# Designing a nanobody against a CZB domain-containing protein

The target is a CZB domain-containing protein from Oscillatoriales.

Target sequence: MFDFALAKAQHHIWNLKLRLFLKNQQSLKESEVLSHQHCQLGQWLYSQGLAEYGHIPEMVELEQVHAELHQTMQEVIHLKKIGETGAATQEFLKTYALNDRIAALLDILAAQLSQTAISP

Starting nanobody, numbered sequentially along its chain: QVQLVESGGGLVQPGGSLRLSCAASGFTLSKYLMSWVRQAPGEGFEWVSSILRDGFTLDGDSAKGRFTTSRDDAKNTLYLQMSNLQPEDTGVYYCATPLKYTDGRFEQSWGQGTQVTVSS

All structures and binding changes described here are computer predictions, not laboratory measurements.

## F56Q

The binder's Phe56, in CDR2, rests against the target's Arg19 and Lys23. Can polar glutamine serve beside these charged residues?

Result: Predicted binding falls sharply, and the variant has no reliable pose. Arginine and lysine have long carbon stems, which probably suit a flat, nonpolar ring better than an amide. The starting sequence remains the working design.

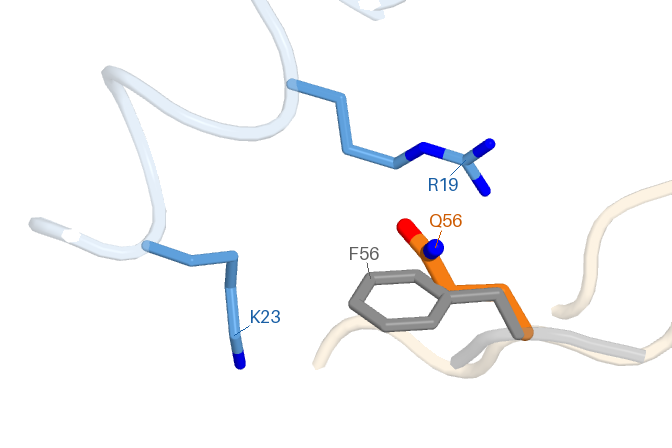
F56Q laid onto the earlier pose beside Arg19 and Lys23, with the old side chain gray, the new one orange and target residues blue. Throughout, dashed lines are the polar contacts of just the one model drawn; the text follows the consensus of the predictions, so the two can differ.

## P98Y + K100E + F106I

In the binder's CDR3, Pro98 makes no steady contact, Lys100 grazes the target's Ala97, and Phe106 lies against its Lys94, Ala97 and Leu98. What happens when all three change?

Result: A large predicted loss follows, with no dependable placement on the target. The charge reversal at position 100 or a reshaped loop could be responsible, but the substitutions cannot be separated here.

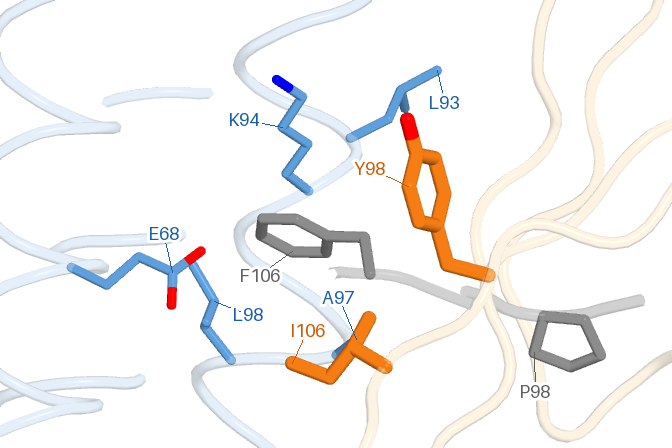
F106I and P98Y with the target's Leu93, Lys94, Ala97 and Leu98.

## L33P + D103G + F106I

The binder's Leu33, in CDR1, touches the target's Leu93 and Tyr96. In CDR3, Asp103 has no steady partner, while Phe106 covers the target's Lys94, Ala97 and Leu98. How do three smaller side chains fare?

Result: The predicted gain is large, and this variant becomes the working design. Pro33 and Ile106 keep their predecessors' partners, and Gly103 makes no steady contact. Elsewhere, the binder's Trp47 trades the target's Leu93 for Gly86, its Leu58 reaches Lys23, and its Tyr101 leaves Ala97. The nanobody may be settling into a closer fit, though no one substitution can take the credit.

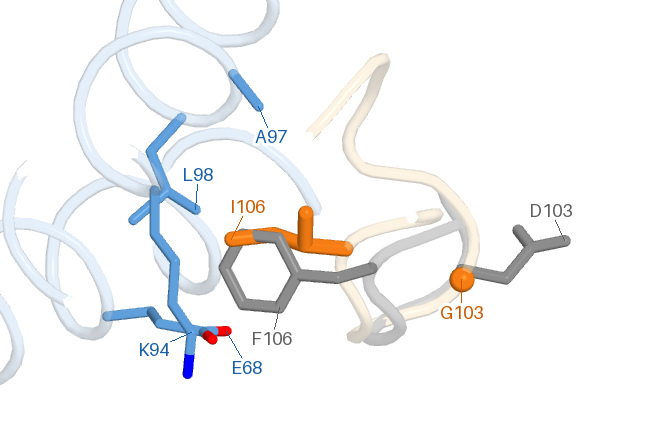
F106I and D103G with the target's Lys94, Ala97 and Leu98.

## P33V

The binder's Pro33 now sits against the target's Leu93 and Tyr96. Is valine, similar in size and also nonpolar, an equivalent?

Result: The variant shows a predicted loss. Val33 touches Tyr96 but not Leu93, which the binder's Trp47 picks up again. Proline's ring may fit this spot better, or hold the backbone in a useful shape.

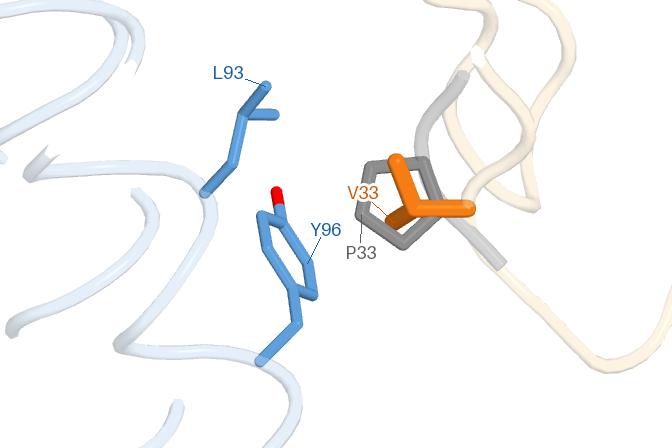
P33V beside the target's Leu93 and Tyr96.

## P33V + L52W + D54L

Here the change at Pro33, which touches the target's Leu93 and Tyr96, joins two in CDR2. The binder's Leu52 nestles against the target's Arg19, Phe92 and Tyr96, and its Asp54 forms a salt bridge with Arg19. Does a larger hydrophobic surface help?

Result: Predicted binding drops steeply, and no convincing pose emerges. Valine alone costs less, so the CDR2 substitutions probably add to the damage. Tryptophan may crowd its site, and leucine cannot form the salt bridge.

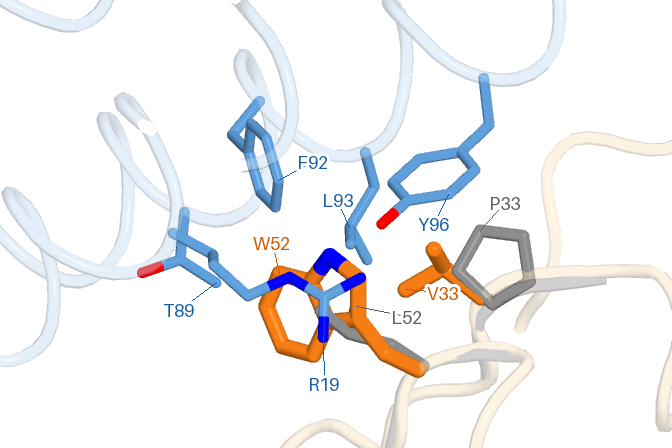
L52W and P33V laid onto the earlier pose, with the target's Arg19, Phe92, Leu93 and Tyr96.

## S50D + R53G + L58M

In the binder's CDR2, Ser50 brushes the target's Thr89 and Leu93. Arg53 leans on the target's Tyr96 and forms a salt bridge with Asp100, while Leu58 meets its Leu22, Lys23, Thr89 and Phe92. What does this combination do?

Result: It brings a large predicted loss and an uncertain pose. Glycine gives up the salt bridge, aspartate puts a charge near a nonpolar surface, and methionine replaces a branched side chain with a floppier one. Any of these could contribute.

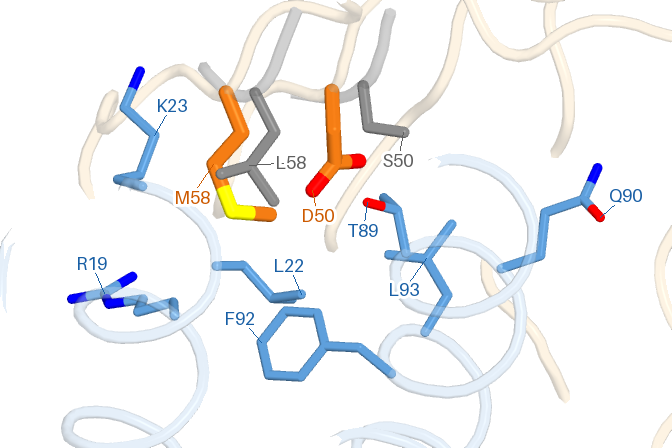
L58M and S50D with the target's Leu22, Lys23, Thr89, Phe92 and Leu93.

## L58S

The binder's Leu58 spans the target's Leu22, Lys23, Thr89 and Phe92. Is a small, polar serine enough here?

Result: This single substitution causes a large predicted loss, leaving the binder without a settled position. Serine is probably too short and too polar to cover Leu22 and Phe92, which suggests that leucine is an important hydrophobic anchor.

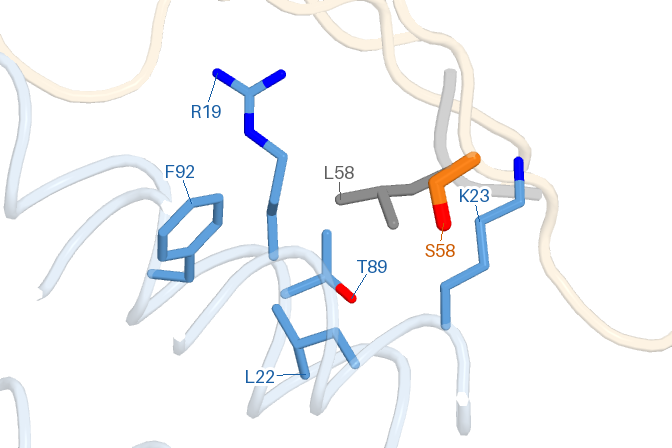
L58S laid onto the earlier pose, with the target's Leu22, Lys23, Thr89 and Phe92.

## F56Y

The binder's Phe56 still lies along the target's Arg19 and Lys23. What if the ring stays and acquires a hydroxyl group?

Result: The predicted loss is large, although Tyr56 still touches Arg19 and Lys23. The contacts do not explain the drop. Taken with the glutamine variant, it suggests that this site prefers a wholly nonpolar side chain.

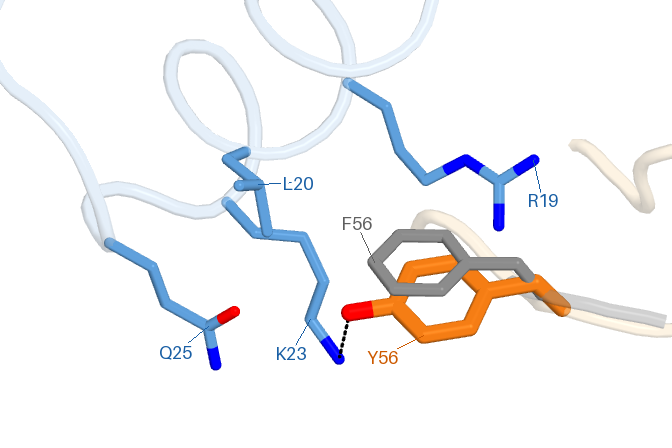
F56Y among the target's Arg19, Leu20, Lys23 and Gln25.

## P33S

The ring of the binder's Pro33 meets the target's Leu93 and Tyr96. Can serine stand in for it?

Result: Serine produces a large predicted loss. It only skims Leu93 and Tyr96, so it probably offers too little nonpolar surface, and it lacks proline's restraint on the backbone.

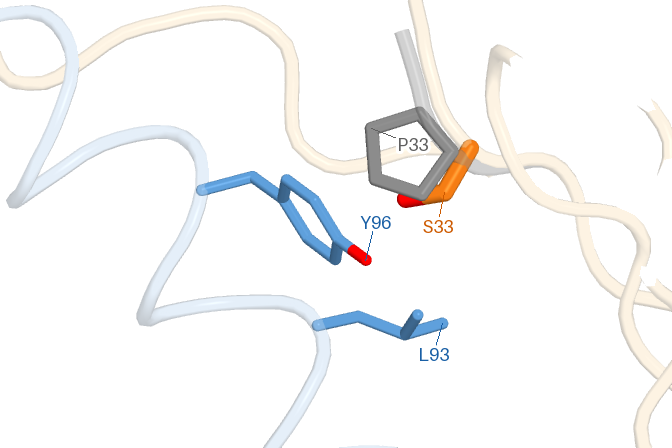
P33S beside the target's Leu93 and Tyr96.

## P33M

Methionine is longer and more flexible than the binder's Pro33. How does it suit the same target residues, Leu93 and Tyr96?

Result: Again the predicted loss is large, this time with no trustworthy pose. Hydrophobic character alone seems insufficient. With valine and serine also falling short, the likely preference is for proline's compact, rigid shape.

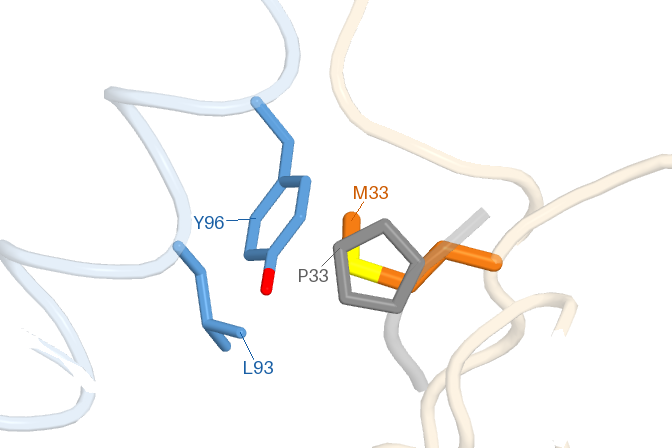
P33M beside the target's Leu93 and Tyr96.

## L52E

The binder's Leu52 touches the target's Arg19, Phe92 and Tyr96. What does a negative charge do between an arginine and aromatic rings?

Result: The variant suffers a large predicted loss. Yet Glu52 keeps the same neighbours and adds a salt bridge to Arg19 and a hydrogen bond to Tyr96. Stripping water from a carboxylate beside these rings may cost more than the new bonds repay. Extra interactions need not make a better interface.

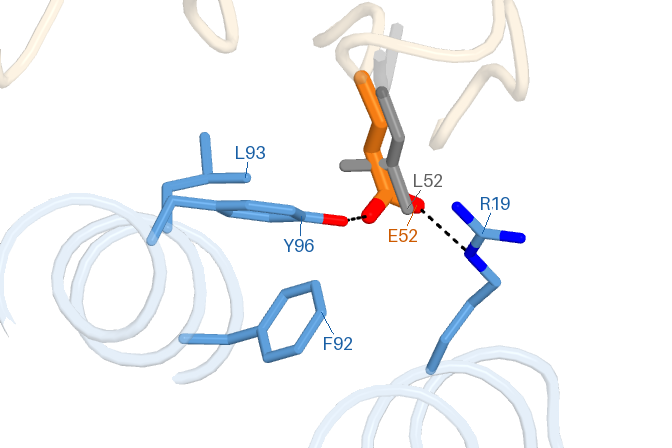
L52E with the target's Arg19, Phe92, Leu93 and Tyr96.

## D54G

The binder's Asp54 pairs its charge with the target's Arg19. What follows if glycine removes the side chain?

Result: Predicted binding weakens greatly, and the pose becomes unreliable. The missing salt bridge is the likeliest cause, although glycine may also loosen CDR2.

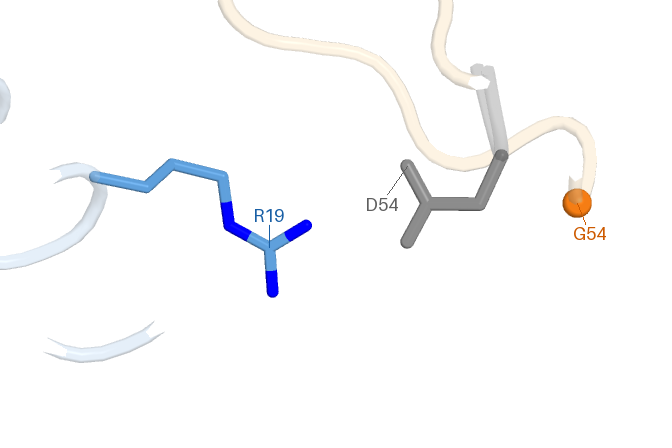
D54G beside the target's Arg19.

## P98Y

In the working design, the binder's Pro98 in CDR3 touches the target's Leu93. Is there room for a tyrosine?

Result: There is a predicted gain, and the variant becomes the working design. Tyr98 keeps Leu93 and also reaches the target's Lys94, probably laying its ring along the lysine's carbon stem.

P98Y and F106I have now each appeared in an improved design. That casts suspicion on K100E for the loss with P98Y + K100E + F106I, though the surrounding sequence differs and K100E is not tested alone.

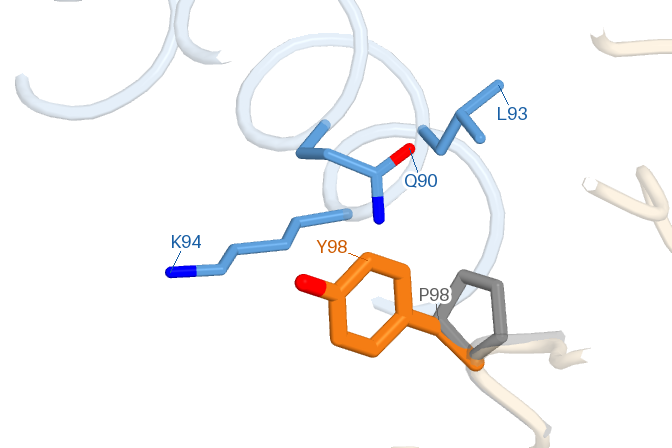
P98Y with the target's Gln90, Leu93 and Lys94.

## F56Y

With Tyr98 in place, the binder's Phe56 continues to contact the target's Arg19 and Lys23. How does tyrosine at position 56 behave in this setting?

Result: The large predicted loss recurs, with Arg19 and Lys23 again in contact. The cause remains unclear, but the preference for phenylalanine holds in both backgrounds.

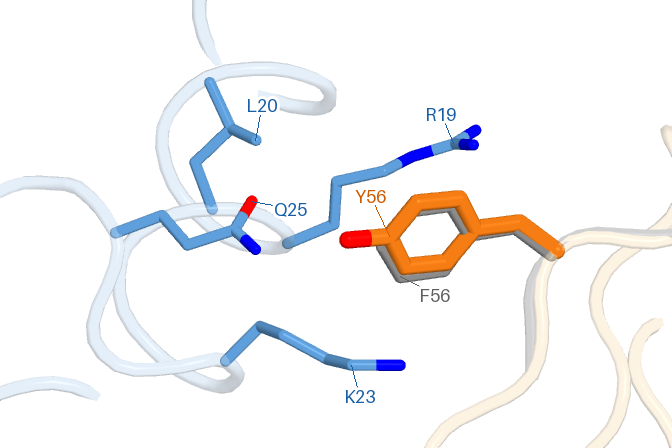
F56Y with the target's Arg19, Leu20, Lys23 and Gln25.

## D54H

The binder's Asp54 supplies a salt bridge to the target's Arg19. Can histidine, which is polar and able to hydrogen bond, do that job?

Result: Histidine gives a large predicted loss and no well-defined pose. Like glycine and leucine at this position, it lacks a negative charge, which supports the idea that the charge pairing matters.

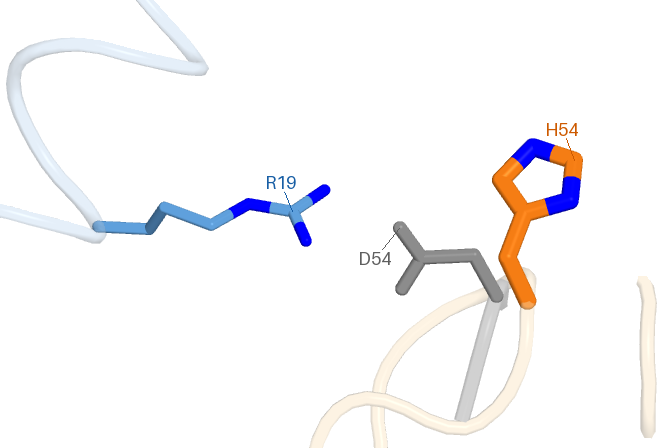
D54H laid onto the earlier pose beside the target's Arg19.

## Y98L

The binder's Tyr98 lies against the target's Leu93 and Lys94. Does it matter whether this side chain is aromatic?

Result: Predicted binding is essentially unchanged. Leu98 touches the same residues, so what counts is probably enough nonpolar bulk to reach Lys94. The working design keeps Tyr98.

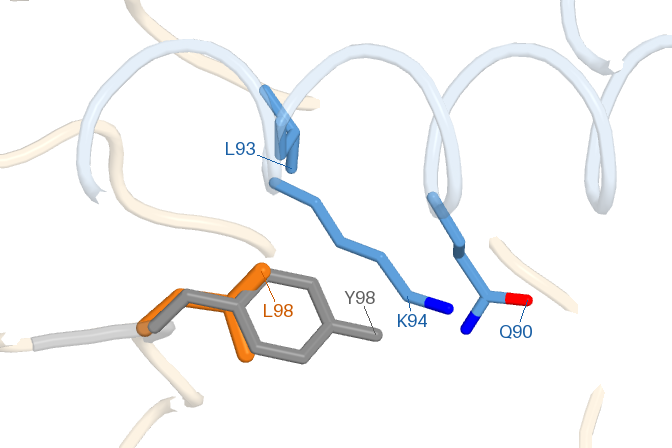
Y98L with the target's Gln90, Leu93 and Lys94.

## P33A + Y98P + I106V

The binder's Pro33 meets the target's Leu93 and Tyr96, its Tyr98 meets Leu93 and Lys94, and its Ile106 meets Lys94, Ala97 and Leu98. What comes of trimming all three?

Result: Together they give a large predicted loss. Ala33 retains only Tyr96, Pro98 has no steady contact, and Val106 keeps isoleucine's partners. Thinner coverage of Leu93 is a plausible cause, consistent with the single substitutions at 33 and 98, but valine's share is unknown.

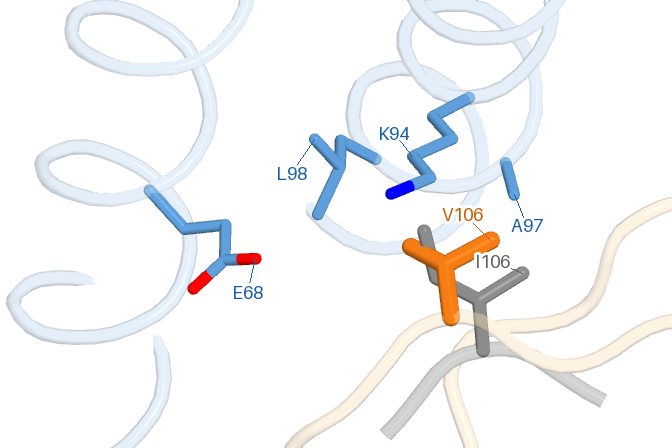
I106V with the target's Glu68, Lys94, Ala97 and Leu98.

## The final design

The best design carries L33P + P98Y + D103G + F106I. It shows a large predicted gain over the starting nanobody, and its interface is modelled with confidence.

Final sequence: QVQLVESGGGLVQPGGSLRLSCAASGFTLSKYPMSWVRQAPGEGFEWVSSILRDGFTLDGDSAKGRFTTSRDDAKNTLYLQMSNLQPEDTGVYYCATYLKYTGGRIEQSWGQGTQVTVSS

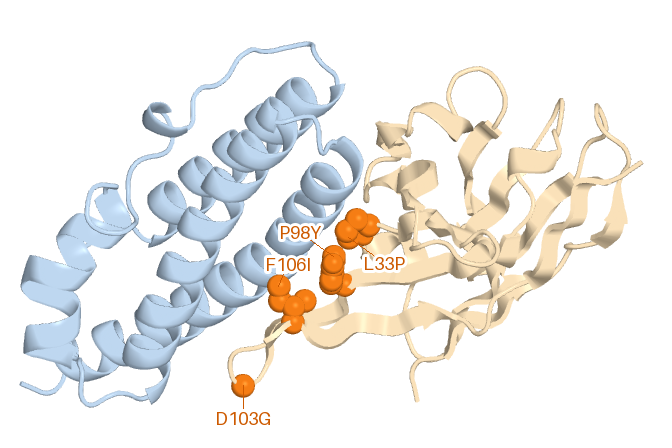
The whole final complex, with the target pale blue, the binder pale orange and the side chains that differ from the start as orange spheres.

## What this target wants from a binder

The predictions favor close nonpolar packing on the target's helices, especially around Phe92, Leu93 and Tyr96. On the binder, that means compact proline at 33, leucine at 52 and 58, and a larger side chain such as tyrosine or leucine at 98. Ile106 covers the target's Lys94, Ala97 and Leu98, although its benefit is never isolated.

The target's Arg19 appears to want both a nonpolar cover, from the binder's Phe56, and a negative partner, from Asp54. The binder's Arg53 pairs with the target's Asp100 and is worth keeping, though it changes only in combination. The binder's Trp47, Tyr101 and Thr57, whose backbone hydrogen bonds to the target's Lys23, complete the modelled interface but go untested.

The predictions argue against replacing Pro33, putting a negative charge at 52, removing the one at 54, adding polarity at 56, or shrinking Leu58 to serine. They favor a snug fit that preserves the existing salt bridges over new polar bonds made at a hydrophobic site.